User: The target is the chemotaxis protein histidine kinase CheA from Rhodobacterales, possibly a single domain of it: MIEHQKDLSYDDRIAQVRKRFIHTLKDRLDDVLNVVQGEPESSGGETHVRKVHRLLHDMSGNAAMLELDTIEQIVRKGVDIAEHVDTTGADLTQTQITALEAIIQDAHAAAAQLREHYSTL

The starting nanobody, numbered sequentially along its chain, is: QVQLQESGGGLVEAGGSLRLSCLGSGLSASYYAGGWFRQAPGKEREFVASISGSGGETNYADSVKGRFTISRDNAKNTVYLQMSSLKPEDTAVYYCAGHGYPRKLVWGQGTQVTVSS

A model of the two together, with the target as the first chain:
Amino acid sequence: MIEHQKDLSYDDRIAQVRKRFIHTLKDRLDDVLNVVQGEPESSGGETHVRKVHRLLHDMSGNAAMLELDTIEQIVRKGVDIAEHVDTTGADLTQTQITALEAIIQDAHAAAAQLREHYSTL
Amino acid sequence: QVQLQESGGGLVEAGGSLRLSCLGSGLSASYYAGGWFRQAPGKEREFVASISGSGGETNYADSVKGRFTISRDNAKNTVYLQMSSLKPEDTAVYYCAGHGYPRKLVWGQGTQVTVSS
């Protein structure tokens, strides 16, 4: 009787999609951190800053679609930094790198809390 | 402001296929994160699929995984939903969604998909 589709909430139905996305967050945050801390270089026709921007923007967009507001809000701060730098044609400054590192660390902490929450669902 | 327009809905037999399109216009349409949701009469809206702005990441509801494919063509500012192996349970109004500023989802007006048995 608990298997009636009509009784499932939206959150129950989307939980597995959210869980799968949340499971990828650690690796994706590690990837963007590696790019932030790496040497500026072109890769696949994009600049270092553009790659940082793209990785953060994709993460933010997927979080938004899955209504994972905490992750979206934290990562959006990094998108704003990278977008600004990318549009000016500059490289990241050390101050901006330090800010991005702090944002990525905050996102890691939020992702860990989400993994814990969604492990009981 | 992003504005979204769905197309491609219609009547199709069970087991058939349809391709929905979502044309984005307005501000930075080329990099909006895109998604599809659906709502049958008397039911809650439900997530169907999403795709990142670059197209590198996709997510699917379990009920459509393996049958539906989301994709995008950023040169045309369009997100697609290719639906295959359609079932009567897929009958719904399909809405595309975009990641708008300041973070709220922006919705299209919807396109009807009806799957007959």

Reply: Every structure and binding outcome here comes from computation, not from experiment.

User: The first trial is R103H in the binder's CDR3, where the arginine rests against the target's E72 and Q73. What happens?

Reply: The mutation is predicted to be helpful, and H103 enters the working design. The histidine makes no consistent contact with the target in this model, so the contacts leave the gain unexplained.

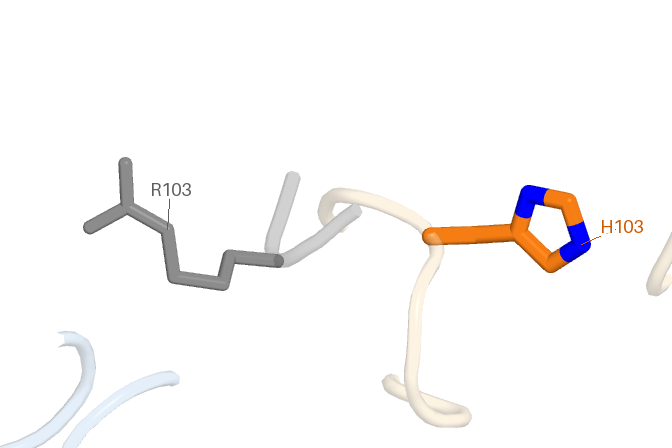
R103H with the old binder laid onto the new pose, old side chain gray and new one orange; target residues, blue in close-ups, are too distant to be drawn here. Only one of the repeated predictions is pictured each time, with dashes for its possible hydrogen bonds; the discussion ignores those that don't recur across predictions.

User: Also in CDR3, H99 lies against the target's A64. How does H99Y fare?

Reply: Computed binding goes up, so Y99 is kept. The tyrosine spreads across the target's H57, S60, G61, A64 and E72, and hydrogen-bonds to E72. The small side chains on this helical surface probably leave room for a larger ring, whose hydroxyl can reach the acid. Elsewhere, the binder's H103 gains a hydrogen bond to the target's D80, while CDR2 gives up some contact with the target's D58 and R28.

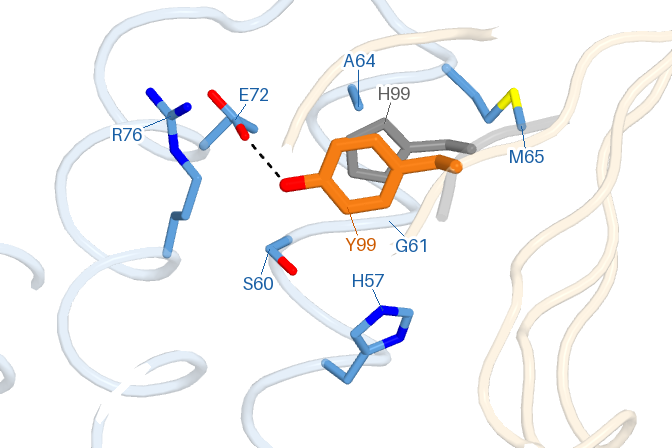
H99Y with target residues H57, S60, G61, A64, M65, E72 and R76.

User: In CDR2, S50 sits against the target's M65. What about S50L?

Reply: It is predicted to be harmless, with no real gain, and the working design keeps serine. Leucine touches the target's N62, M65 and L66, but CDR2 loses hydrogen bonds to the target's D58 and N62. The added nonpolar contact may simply offset the lost polar ones.

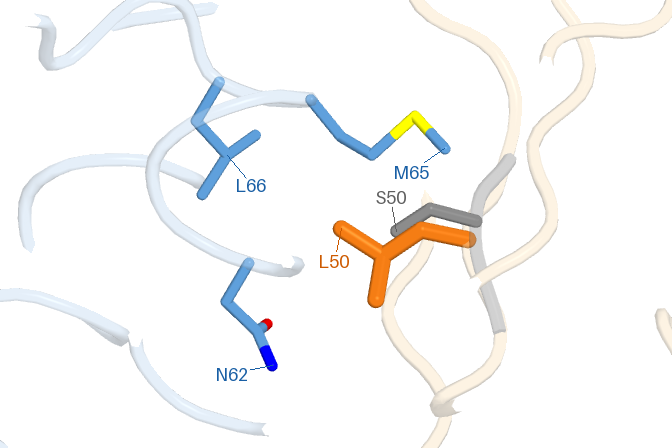
S50L with target residues N62, M65 and L66.

User: The binder's H103 now touches the target's R76 and hydrogen-bonds to D80. What does going back with H103R do?

Reply: Computed binding holds about level, and H103 stays. Arginine lies along the target's R76 and V79 and forms salt bridges with D80 and E83, yet these bring no net advantage. Histidine's earlier edge over arginine is gone with Y99 present, which suggests that the preference here depends on the surrounding loop.

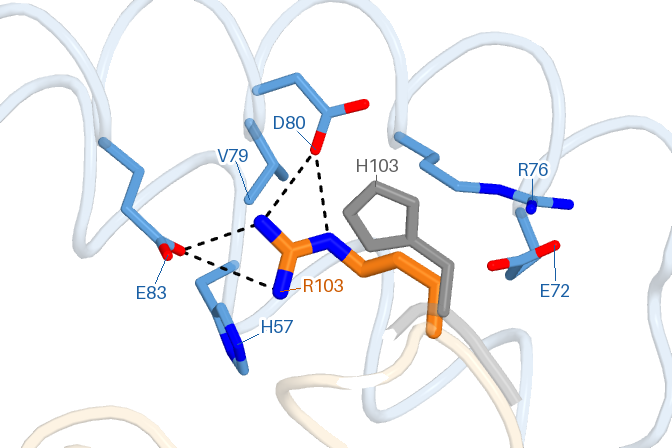
H103R with target residues H57, E72, R76, V79, D80 and E83.

User: G98, in CDR3, only grazes the target's M65. Does G98E change anything?

Reply: The calculation is indifferent to it, so the glycine remains. Glutamate has just as little contact with M65. Its side chain probably points away from the binding surface, where a charge matters little.

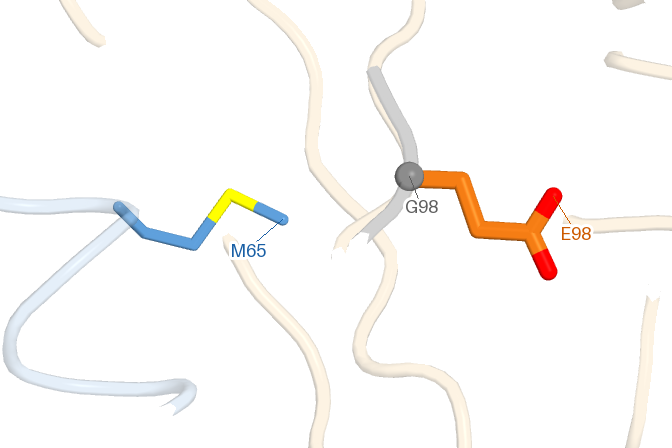
G98E with target residue M65.

User: Next is Y99T. The binder's tyrosine covers the target's H57, S60, G61, A64 and E72, with a hydrogen bond to E72.

Reply: This one is expected to hurt, and it is dropped. Threonine touches only the target's G61, and the binder's H103 loses its hydrogen bond to the target's D80. Although threonine has a hydroxyl, it is probably too short to cover the patch or reach E72.

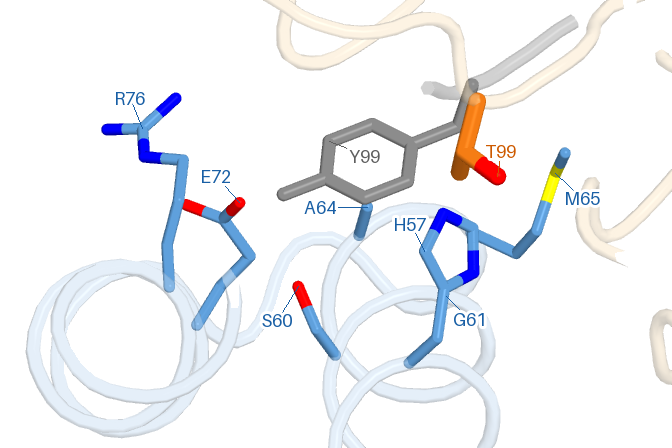
Y99T with target residues H57, S60, G61, A64, M65, E72 and R76.

User: And Y99F, replacing that same tyrosine with its hydrogen bond to the target's E72?

Reply: It is predicted to diminish binding sharply, so Y99 stays. Phenylalanine touches the target's A64 and E72 but makes no hydrogen bond, and the link from the binder's H103 to the target's D80 again disappears. The hydroxyl may anchor the ring in place. Why phenylalanine does even worse than threonine is unclear from the contacts.

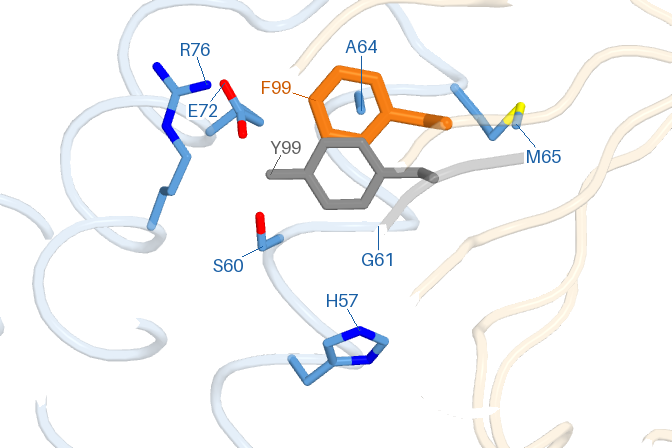
Y99F with target residues H57, S60, G61, A64, M65, E72 and R76.

User: In CDR1, G35 has only faint contact with the target's M65. How is G35R judged?

Reply: The calculation strongly disfavors it, and it is not kept. No reliable bound arrangement emerges, so there are no new contacts to describe. A long, charged side chain plausibly has no room where M65 meets the nanobody.

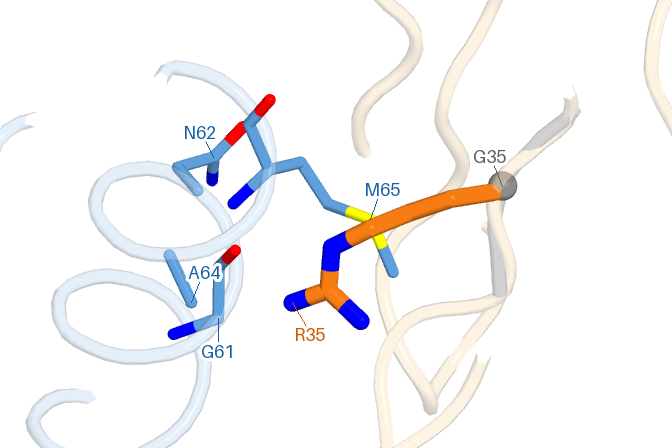
G35R laid onto the earlier design's pose, with target residues G61, N62, A64 and M65.

User: The binder's S50 still rests on the target's M65. What does S50D do?

Reply: Computed binding goes down steeply, and serine is retained. The model cannot settle on a convincing complex. Since serine and leucine are both tolerated, charge is a likelier problem than size: burying a carboxylate beside methionine would strip away its water with little in return.

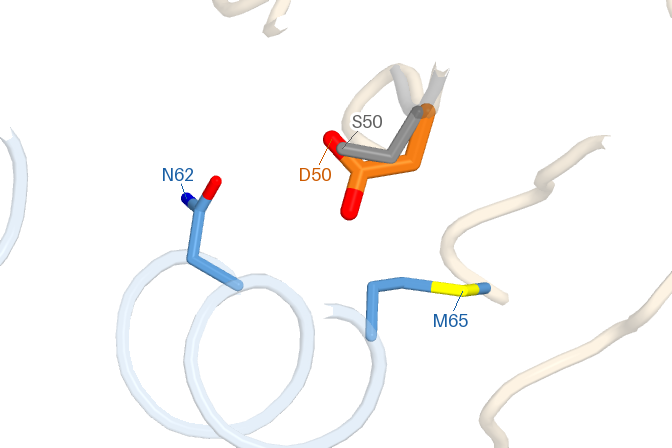
S50D laid onto the earlier design's pose, with target residues N62 and M65.

User: A33, in CDR1, lies against the target's G61. What comes of A33V?

Reply: Valine is predicted to boost binding and joins the working design. It touches the target's M65 as well as G61, probably filling a little spare space with nonpolar surface. CDR2's hydrogen bonds also shift: the binder's S50 and G53 gain bonds to the target's N62 and D58, respectively, while the binder's E57 and S54 lose theirs.

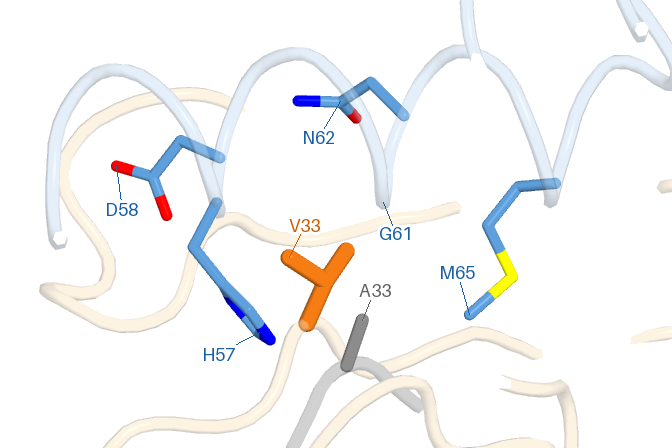
A33V with target residues H57, D58, G61, N62 and M65.

User: Now G35A, at the binder glycine that just brushes the target's M65?

Reply: It is predicted to be very harmful, so G35 stays. Alanine does contact M65, but the binder's F37, F47 and S50 all lose their contact with it. Even a methyl group seems to push the methionine out of its seat. Together with the arginine result, this suggests that glycine's value is the space it leaves.

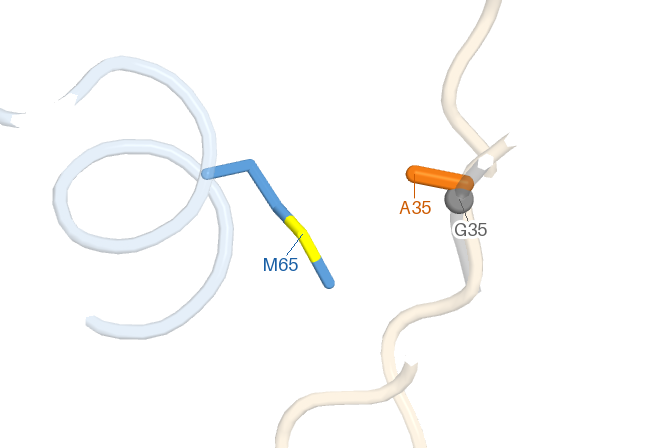
G35A with target residue M65.

User: What about G98Y, where the binder's glycine hardly meets the target's M65?

Reply: It is expected neither to help nor to hurt, and is not carried forward. The ring makes scarcely any contact with M65. With glutamate and tyrosine both neutral, this side chain appears to lie outside the main contact surface.

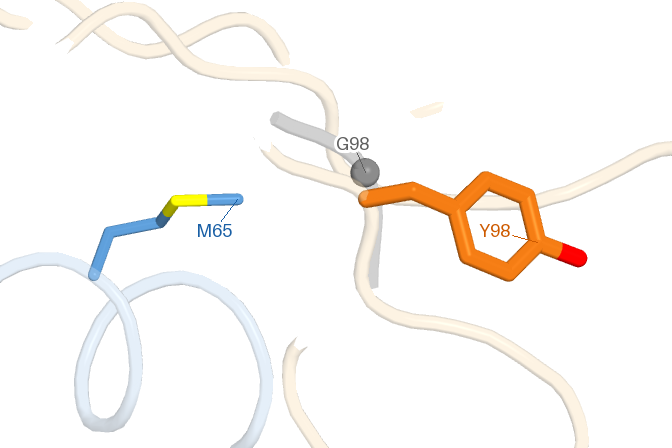
G98Y with target residue M65.

User: Y99F comes up again, now with V33 present. The tyrosine covers the same target patch, hydrogen-bonding to E72 and, through a backbone contact, to H57. What is the outcome?

Reply: Computed binding drops heavily, and tyrosine is kept. Phenylalanine still lies across the target's H57, S60, G61 and A64, but both hydrogen bonds vanish, and the binder's F47 loses contact with the target's M65. Most of the ring's footprint survives this time, which strengthens the inference that the hydroxyl matters.

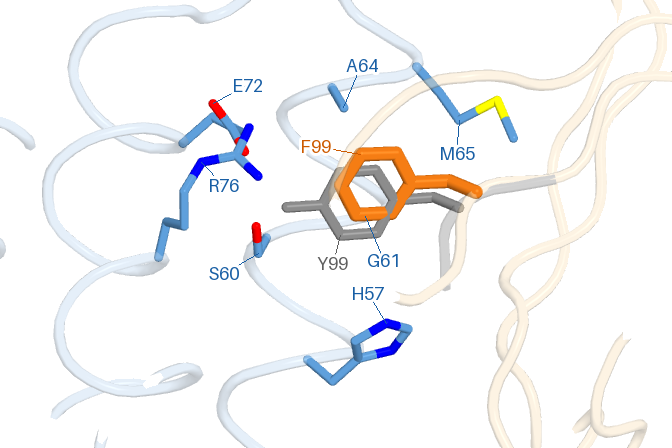
Y99F in the V33 design, with target residues H57, S60, G61, A64, M65, E72 and R76.

User: In CDR2, G53 makes a backbone hydrogen bond to the target's D58. How does G53A do?

Reply: Computed binding is essentially unchanged, so the working design stays as it is. Alanine preserves the backbone bond, and the binder's Y31 gains a hydrogen bond to the target's H53. There seems to be room for a side chain, but a methyl offers the aspartate nothing.

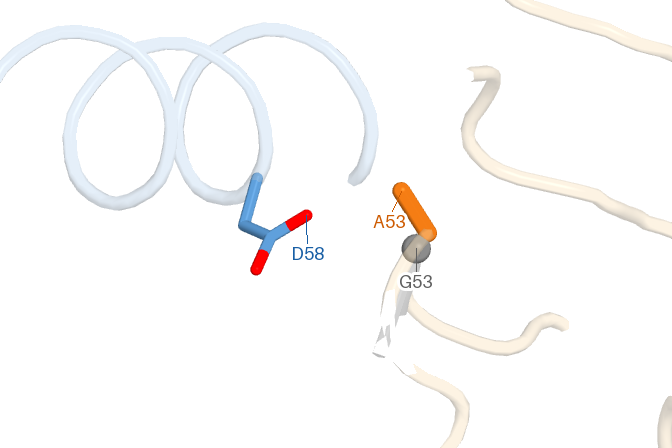
G53A with target residue D58.

User: Next door, the binder's S52 is only marginally in touch with the target's D58. What about S52K?

Reply: It is expected to hurt badly and is set aside. No dependable pose is found. Lysine could in principle pair with the aspartate, but it may be too long for this spot, and the target's nearby R54 could repel it.

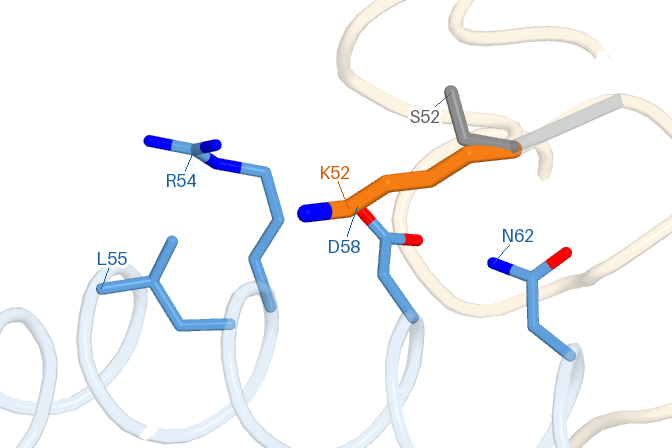
S52K laid onto the earlier design's pose, with target residues R54, L55, D58 and N62.

User: And G53T, at the binder glycine whose backbone bonds to the target's D58?

Reply: The calculation favors it, and T53 goes into the working design. Threonine keeps the backbone bond and adds a side-chain hydrogen bond to D58. The binder's Y31 also bonds to the target's H53 and rests on H57. Alanine brought the same Y31 bond without a gain, so threonine's hydroxyl is the likelier cause.

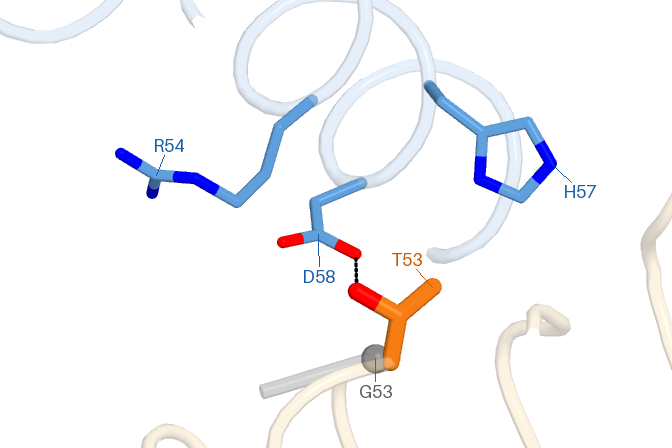
G53T with target residues R54, H57 and D58.

User: Which design is best overall?

Reply: The one combining A33V, G53T, H99Y and R103H, which has a confidently modelled interface and is predicted to bind far better than the start: QVQLQESGGGLVEAGGSLRLSCLGSGLSASYYVGGWFRQAPGKEREFVASISTSGGETNYADSVKGRFTISRDNAKNTVYLQMSSLKPEDTAVYYCAGYGYPHKLVWGQGTQVTVSS

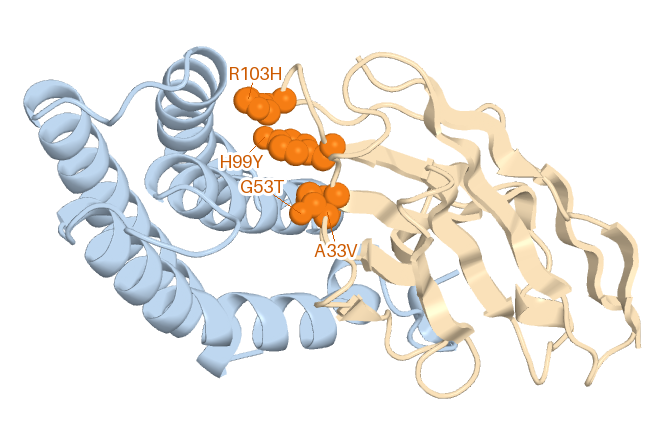
The whole final complex, with the target pale blue, the binder pale orange and side chains that differ from the start as orange spheres.

User: What does this target want from a binder?

Reply: The predictions favor a close, uncharged seat for the target's M65, formed by the binder's V33, F37, F47, S50, A97 and L105. Valine does better than alanine at binder position 33, position 35 needs to stay glycine, and position 50 accepts serine or leucine.

Around that seat, they favor hydroxyls that reach the target's acids. The binder's Y99 lies over the target's G61 and A64 and bonds to S60 and E72, while the binder's T53 bonds to the target's D58. At binder position 103, histidine or arginine can engage the target's D80 and E83, and position 98 tolerates very different side chains.

The modelled interface also includes salt bridges from the binder's E46, E57 and D62 to the target's R13, R28 and R20, respectively, though no trial mutates them.

The changes to avoid, according to the predictions, are adding a side chain at binder position 35, placing aspartate at 50 or lysine at 52, and removing either the ring or the hydroxyl of Y99.